Design review of an antibody Fv against a DUF6894 protein

The target is a DUF6894 domain-containing protein from Alphaproteobacteria. Its binding site spans one face of a helix, neighbouring strands and a loop rich in charged residues.

Target sequence: MRFYFDVTNGEHSRDDIGTELADRDEARAEALAVLAPIAGDVFPDEKACSVSVTVRDSDRRPIFQASLALVEGWID

Starting Fv: VH: QVQLQQWGAGLLKPSETLSLTCAVYGGSISGAHWSWIRQPPGKGLEWIGEINQFGNPNYNPSLKSRVTMSVDTSKNQFSLKVSSVTAADTAVYFCARKDYTKHDFDVWGKGTTVTVSS VL: QSVLTQPPSASGTPGQRVSISCSGSSSDIEDDHVWWYQQLPGTAPKLLIFEEKKDPSGVPDRFSGSKSGTSASLAISGLRSEDEADYYCAAIDVEIGFYVFGTGTKVTVL

Folding the sequences together gives this model.
């Protein structure tokens, strides 16, 4: 089955190539595996940001989403 | 900072198999698609294919029958094989990271010159 | 198979405007994103334009992109000697799912 992995990190990035995977569980695993590295590249330069990965199925319909958010502040 | 280091045999005879390897430093093989792109002398760029950390590839249709890509997560490396080479496969071969957010090639190897003799 | 056709060369003097066309099909340029890359001599390509949007990391405002139907264009206004490079459009063929580079344009600054 072909799955598509869209990223939202202030802007929406659509995946138009897709990846052939065995099932939804592999698609979930891919989405989770890419989320932390992407967040690591983004968060040092941004305040109170979130990164989301949305998985779409072969019909291009959303079926799964995972997100990370960074909230920071000085503690008085 | 992610850096790519690539190696492989640079001189081949027709019908041999081209084999190149790219190692990832300063980052994990996860979180991106890993690509091979070639550039024949004095010509433009050609995307060969990409692979994810699980070994699932996408190939250029014009090359698909001759191309095999693989990933070795334990060595943090990915590889390209092109079978049955001809003079048309003479090019500089680059490994590259495709960014998941913009889908651009944001990190590149230095290139490997491959020459197929006649 | 999709082909993105560019003129092989373009030239101008400092301060002029140079435009580079990229011609494709409905299954790539019209239906998907367009990337523009600059390749300086002896270097790897670098992204200039994504989706006609402003350049990501610090690309000068004099670079701009546009897209209409099956055609895209990169414009360089106020041409400078450091703009001498090869320029490639790129798109994804959405029917098959593969990345396509344009044939490339060598820009010369006279």
């Amino acid at each position: 089955m072909r799955f598509y992995f869209d990223v939202t990190n202030g802007e929406h990035s659509r995946d138009d190539i897709g990846t052939e995977l065995a099932d939804r569980d592999e698609a979930r695993a891919e989405a989770l595996a890419v989320l932390a590295p992407i967040a690591g590249d983004v968060f040092p330069d941004e305040k109170a940001c979130s990164v989301s990965v949305t998985v779409r199925d072969s019909d291009r319909r959303p079926i799964f989403q995972a997100s990370l958010a960074l909230v920071e502040g000085w503690i008085d | 900072q992610v850096q790519l280091q690539q190696w492989g045999a640079g001189l081949l005879k027709p019908s041999e198999t081209l084999s190149l390897t790219c190692a990832v430093y300063g980052g994990s093989i996860s979180g991106a698609h890993w690509s091979w792109i070639r550039q024949p002398p004095g010509k433009g760029l050609e995307w060969i294919g990409e692979i994810n950390q699980f070994g699932n590839p996408n190939y250029n249709p014009s090359l698909k029958s001759r191309v095999t890509m693989s990933v070795d997560t334990s060595k943090n490396q990915f590889s390209l094989k092109v079978s049955s080479v001809t003079a048309a496969d003479t090019a500089v071969y680059f490994c590259a990271r495709k960014d998941y957010t913009k889908h651009d090639f944001d990190v590149w190897g230095k290139g490997t010159t491959v020459t197929v003799s006649s | 198979q999709s082909v993105l056709t560019q003129p092989p060369s373009a030239s101008g003097t400092p301060g002029q405007r140079v435009s580079i066309s990229c011609s494709g099909s409905s299954s790539d340029i019209e239906d998907d994103h367009v990337w523009w890359y600059q390749q300086l001599p002896g270097t790897a390509p670098k992204l200039l334009i994504f989706e006609e949007k402003k350049d990501p990391s610090g690309v000068p405002d004099r670079f701009s992109g546009s897209k209409s139907g099956t055609s895209a264009s990169l414009a360089i206004s106020g041409l400078r000697s450091e703009d001498e490079a090869d320029y490639y459009c790129a798109a994804i063929d959405v029917e098959i799912g593969f990345y396509v580079f344009g044939t490339g344009t060598k820009v010369t600054v006279l």

Numbering runs sequentially along each chain, and antibody residues are marked heavy or light. All structures here are models, and every effect on binding is predicted from them rather than measured.

In the starting design, which is the first reference, heavy CDR2 and CDR3 meet the target helix around Glu30, while light CDR3 rests on target Asp16 and Ile17 in the loop. Each mutant is made from the current reference and replaces it only if predicted to bind better.

Mutating heavy asparagine 56 and heavy tyrosine 100 both to aspartate seems to diminish predicted affinity greatly. In the reference, heavy Asn56 lies against target Leu21, and heavy Tyr100 hydrogen-bonds to target Glu30 while touching Val34 and Ile38. The mutant cannot be placed reliably. New negative charges probably suit this acidic, partly hydrophobic surface badly, though the two mutations cannot be judged separately.

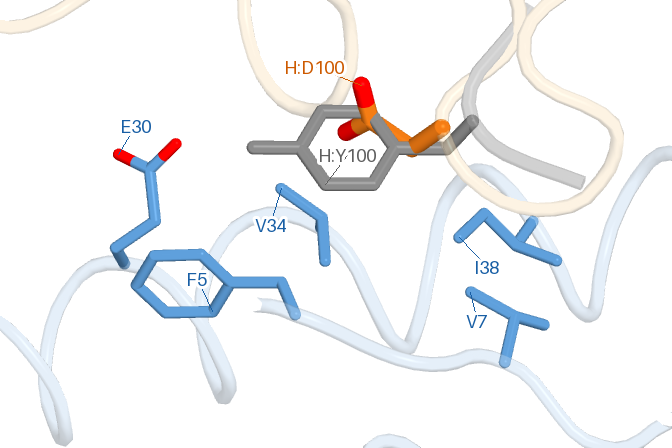
Heavy tyrosine 100 to aspartate, overlaid on the reference pose, with the old side chain gray, the new one orange, and target Phe5, Val7, Glu30, Val34 and Ile38 blue. Dashes in these pictures mark polar contacts in a single prediction; a bond that most other predictions lack is treated as absent in the text.

Relative to the reference, heavy glycine 31 to tryptophan with light isoleucine 92 to methionine makes the Fv a far poorer predicted binder. Heavy Gly31 grazes target Ala33, Val34 and Pro37, and light Ile92 sits on target Asp16 and Ile17. No dependable pose emerges for the mutant. Tryptophan may be too large to fit beside the helix, but the methionine could also be responsible.

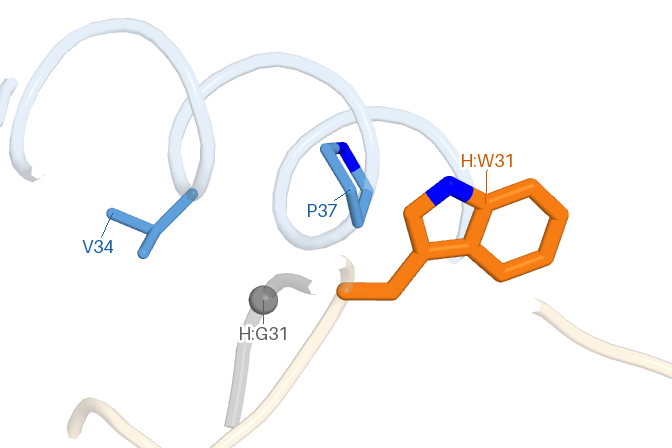
Heavy glycine 31 to tryptophan, overlaid on the reference pose beside target Val34 and Pro37.

Weaker binding is computed for heavy asparagine 56 to tyrosine. The ring keeps the contact with target Leu21, reaches Glu20 and hydrogen-bonds to Glu26. However, heavy Asn58 loses its hydrogen bonds to target Arg2 and the Gly18 backbone, and heavy Phe54 leaves target Glu30. These losses nearby appear to outweigh the local gains.

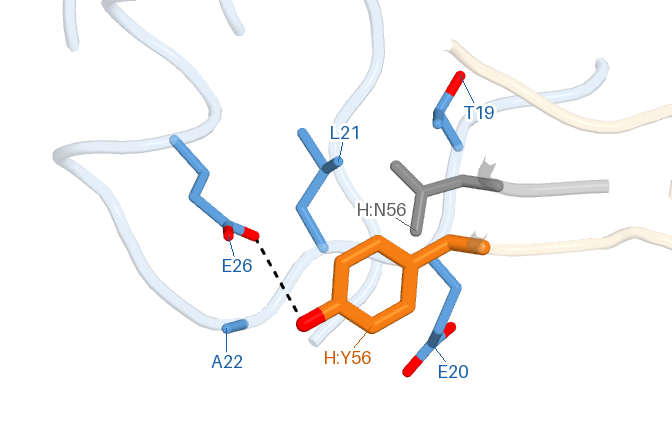
Heavy asparagine 56 to tyrosine, with target Glu20, Leu21 and Glu26.

Heavy lysine 98 to asparagine seems to diminish modelled affinity. The lysine only brushes target Ile17, and the asparagine makes no lasting contact. Hydrogen bonds disappear between heavy Gln53 and target Glu30 and between heavy Asn58 and target Gly18, so the lysine may help to position the binding loops.

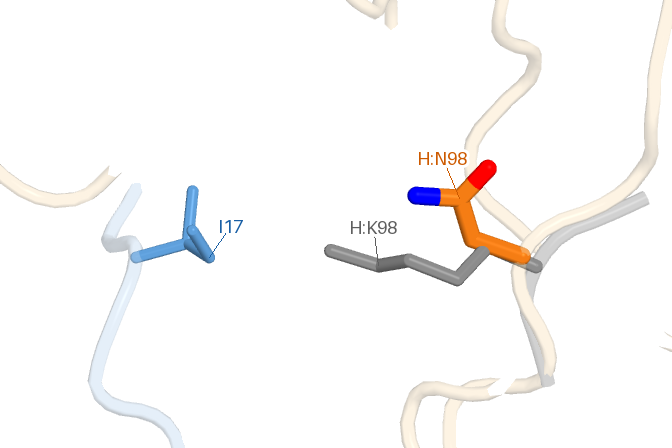
Heavy lysine 98 to asparagine, with target Ile17.

Heavy threonine 101 to valine makes the Fv a better predicted binder than the reference. The backbone hydrogen bond to target Ser13 persists, while a contact with target Ile38 drops away, so the contacts do not explain the gain. Exchanging a hydroxyl for a methyl may suit the nonpolar surroundings. This mutant becomes the reference.

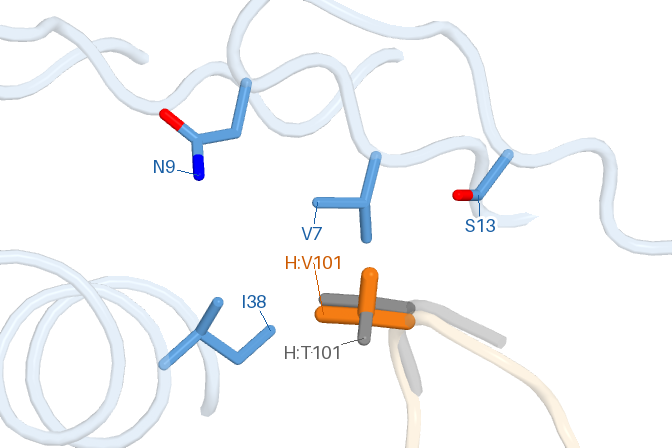
Heavy threonine 101 to valine, with target Val7, Asn9, Ser13 and Ile38.

Much weaker binding is computed for heavy asparagine 56 to leucine. The asparagine touches target Leu21, which might seem a natural partner for another leucine, yet the mutant has no trustworthy pose. A polar group may matter here, although the tyrosine result shows that having one is not sufficient.

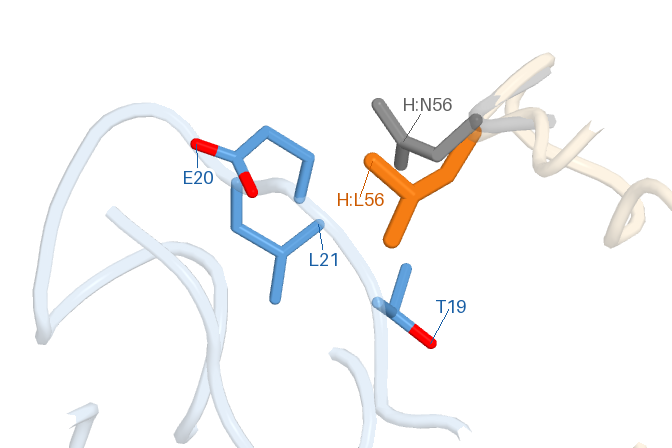
Heavy asparagine 56 to leucine, overlaid on the reference pose beside target Thr19, Glu20 and Leu21.

Heavy asparagine 58 to tyrosine with heavy tyrosine 100 to asparagine is predicted to diminish affinity sharply. In the reference, heavy Asn58 bonds to target Arg2 and Gly18 and touches Ile17, while heavy Tyr100 spans target Glu30, Val34 and Ile38. The mutant's placement is uncertain. Plausibly, a ring cannot reproduce the compact amide's bonds at one position, and an amide cannot match the ring's reach at the other.

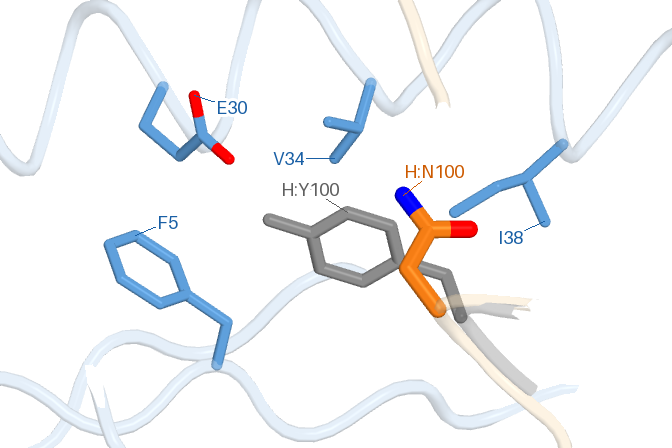
Heavy tyrosine 100 to asparagine, overlaid on the reference pose beside target Phe5, Glu30, Val34 and Ile38.

Relative to the reference, heavy glycine 31 to valine with heavy asparagine 56 to histidine gives a better predicted binder. Heavy Val31 settles against target Val34, Pro37 and Ile38, which glycine hardly reaches, and heavy His56 adds target Thr19 to the Leu21 contact. Heavy Tyr100 gains target Phe5, and heavy Val101 trades its bond to target Ser13 for contact with Ile38. Heavy Asn52 and Phe54 lose their packing against target Glu30 and Ala29, respectively. Fuller hydrophobic coverage is a likely benefit, though this mutant isolates neither mutation. Both are carried forward.

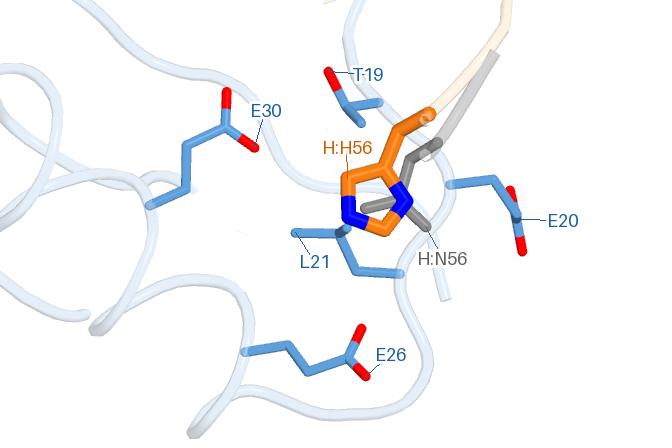
Heavy asparagine 56 to histidine, with target Thr19, Glu20, Leu21, Glu26 and Glu30.

For heavy asparagine 58 to proline with light isoleucine 92 to threonine, computed binding is far weaker. Proline has no hydrogen-bond donor and keeps none of the contacts with target Arg2, Ile17 and Gly18. Light Thr92 retains target Ile17 but loses Asp16. The pose shifts, and heavy Val31, Phe54 and His56 each lose a contact, suggesting that one or both original residues help align the interface.

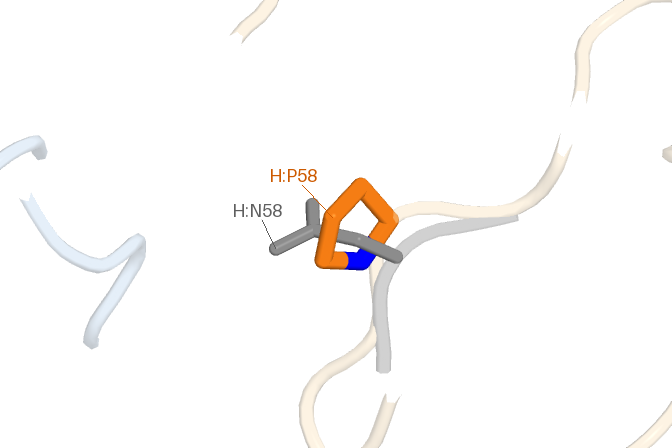
Heavy asparagine 58 to proline, with the reference overlaid on the mutant's pose and no target residue near enough to draw.

Heavy tyrosine 100 to leucine with light glycine 97 to methionine seems to diminish predicted affinity greatly. The Fv adopts a different pose, in which heavy Leu100 touches target Phe5, Thr19, Glu30 and Val34 but lacks the tyrosine's hydrogen bond. Light Met97 reaches target Arg2, whereas glycine skims Asp16 and Ile17. The new contacts apparently cannot make up for the old arrangement.

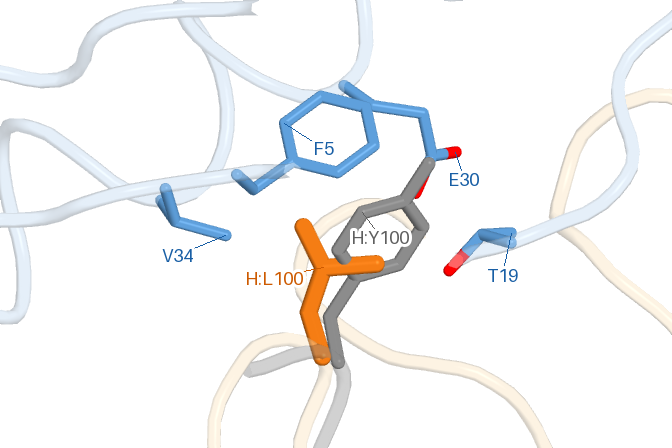
Heavy tyrosine 100 to leucine, with the reference overlaid on the mutant's pose beside target Phe5, Thr19, Glu30 and Val34.

Light valine 94 to aspartate with light isoleucine 96 to threonine makes a far poorer predicted binder than the reference. Light Val94 rests on target Asp16 and forms a backbone hydrogen bond with Arg60, while light Ile96 has no stable contact. The mutant binds in another orientation, with the light Asp94 backbone bonded to target Arg2 and light Thr96 just reaching target Glu20. Repulsion between the new aspartate and target Asp16 is a plausible cause.

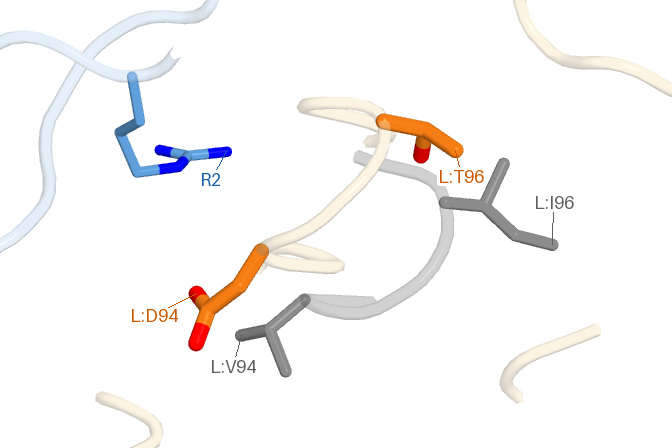
Light valine 94 to aspartate and isoleucine 96 to threonine, with the reference overlaid on the mutant's pose beside target Arg2.

Much weaker binding is computed for heavy tyrosine 100 to leucine alone. Leucine keeps only target Ile38, giving up Phe5, Val34 and the hydrogen bond to Glu30. Heavy Val31 and Val101 lose hydrophobic contacts as well. This isolates the tyrosine's importance, which probably comes from pairing a broad ring with a hydroxyl that reaches the glutamate.

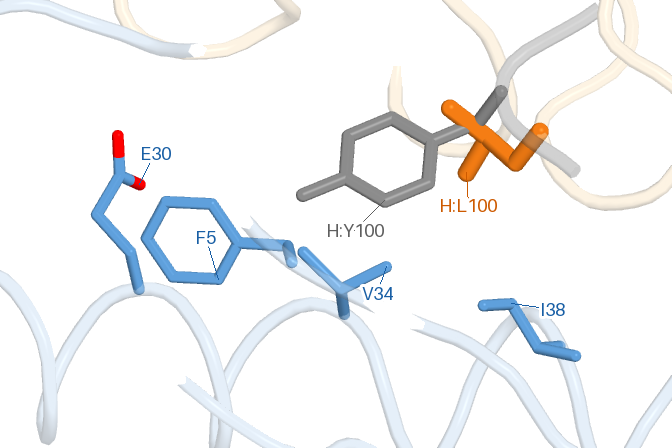
Heavy tyrosine 100 to leucine, with target Phe5, Glu30, Val34 and Ile38.

Light glycine 97 to phenylalanine with light phenylalanine 98 to isoleucine seems to leave modelled affinity about intact. Light Phe97 gains target Arg2, light position 98 still only grazes target Ile17, and light Asp32 comes against target Asp16. The added contacts bring no clear benefit, and the reference stays.

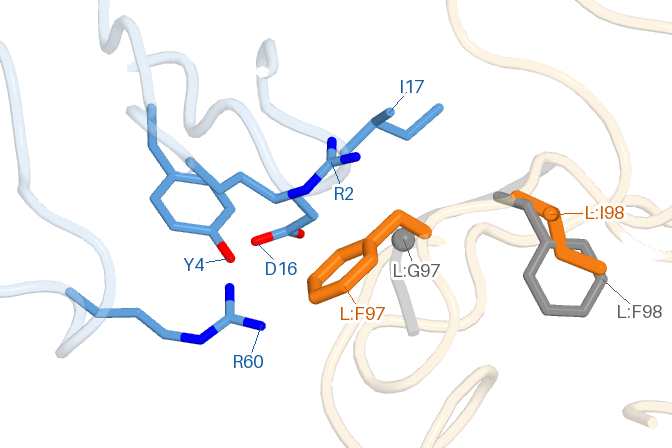
Light glycine 97 to phenylalanine and phenylalanine 98 to isoleucine, with target Arg2, Tyr4, Asp16, Ile17 and Arg60.

Relative to the reference, heavy glutamate 50 to asparagine with light glycine 97 to alanine gives a much poorer predicted binder. Heavy position 50 loses its faint contact with target Ile17, light Ala97 meets target Arg2 and Ile17, and light Asp32 again touches target Asp16. These small changes do not account for the drop. Since the previous mutant tolerates a larger residue at light 97, suspicion falls on losing heavy Glu50, though that is untested alone.

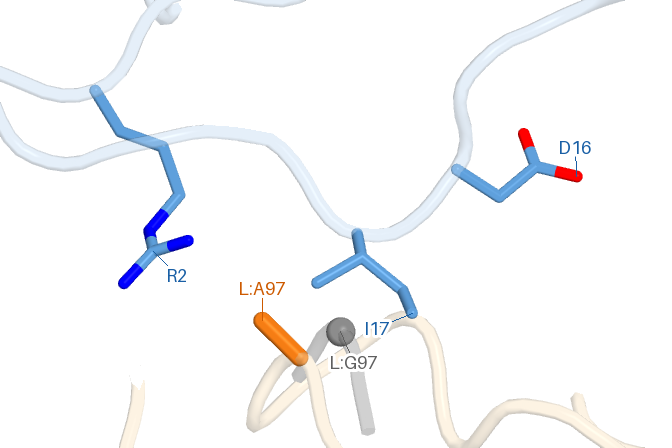
Light glycine 97 to alanine, with target Arg2, Asp16 and Ile17.

Tighter binding is computed for heavy serine 30 to glycine with light aspartate 32 to glutamine. Heavy position 30 has no persistent target contact before or after. Light Asp32 forms a salt bridge with target Arg14 but also sits near the like charge of target Asp16, and neutral glutamine engages neither. Relief of that repulsion may outweigh the lost bridge, or glycine may ease the shape of heavy CDR1. Both mutations enter the reference.

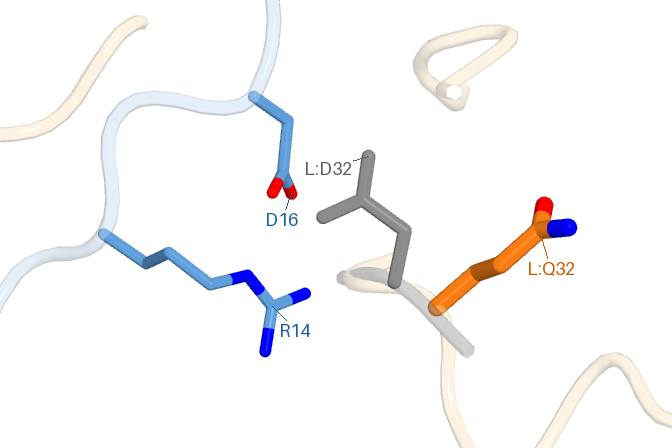
Light aspartate 32 to glutamine, with target Arg14 and Asp16.

Returning heavy valine 31 to glycine seems to diminish predicted affinity greatly. Close packing against target Val34, Pro37 and Ile38 fades to a faint touch, heavy Phe54 loses target Val34, and heavy Val101 loses target Ile38. The valine thus matters in its own right, probably by completing a hydrophobic cluster on the helix.

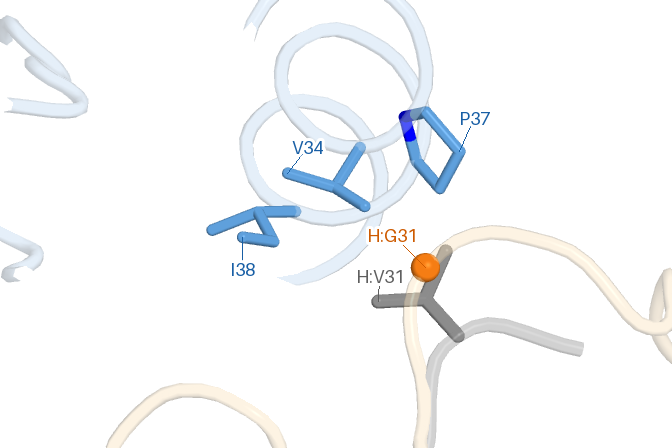
Heavy valine 31 to glycine, with target Val34, Pro37 and Ile38.

Heavy valine 31 to glycine with heavy histidine 33 to leucine makes a far poorer predicted binder than the reference. Glycine again scarcely meets the helix, and neither residue at heavy 33 holds a target contact. Heavy Phe54, His56 and Val101 lose target Val34, Thr19 and Val7, respectively. New contacts, including a hydrogen bond from heavy His56 to target Glu26, do not appear to compensate.

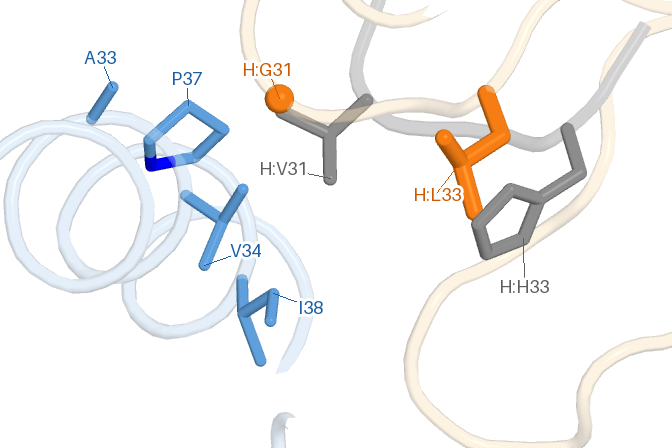
Heavy valine 31 to glycine and histidine 33 to leucine, with target Ala33, Val34, Pro37 and Ile38.

The best design overall carries heavy serine 30 to glycine, glycine 31 to valine, asparagine 56 to histidine and threonine 101 to valine, plus light aspartate 32 to glutamine. It is predicted to bind far better than the start, and its interface is modelled with confidence.

Final Fv: VH: QVQLQQWGAGLLKPSETLSLTCAVYGGSIGVAHWSWIRQPPGKGLEWIGEINQFGHPNYNPSLKSRVTMSVDTSKNQFSLKVSSVTAADTAVYFCARKDYVKHDFDVWGKGTTVTVSS VL: QSVLTQPPSASGTPGQRVSISCSGSSSDIEDQHVWWYQQLPGTAPKLLIFEEKKDPSGVPDRFSGSKSGTSASLAISGLRSEDEADYYCAAIDVEIGFYVFGTGTKVTVL

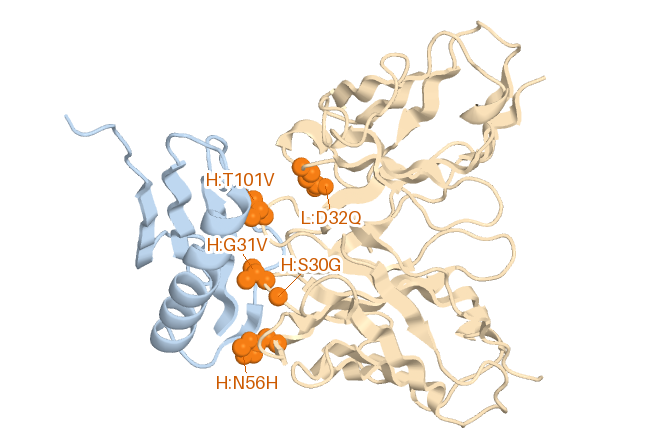
The final complex, with the target pale blue, the Fv pale orange and the side chains that differ from the start as orange spheres.

The predictions favor hydrophobic coverage of target Val34, Pro37 and Ile38 and the adjoining Phe5 and Val7. That means compact valines at heavy 31 and 101, supported by heavy Phe54, and a tyrosine at heavy 100 that also bonds to target Glu30. Along target residues 17 to 21, they favor a small hydrogen-bonding amide at heavy 58 and accept asparagine or histidine at heavy 56. Around target Asp16 they lean toward uncharged side chains, namely light Ile92, Val94 and Gln32, although the evidence for these, as for heavy Asn58 and His56, comes from paired mutations.

The predictions argue against shrinking heavy Val31 or Tyr100 and against leucine or tyrosine at heavy 56. Less certainly, they disfavor tryptophan at heavy 31 and new acidic residues facing target Asp16 or Glu30. They also favor keeping heavy Lys98, and probably heavy Glu50, even though both make little direct contact with the target.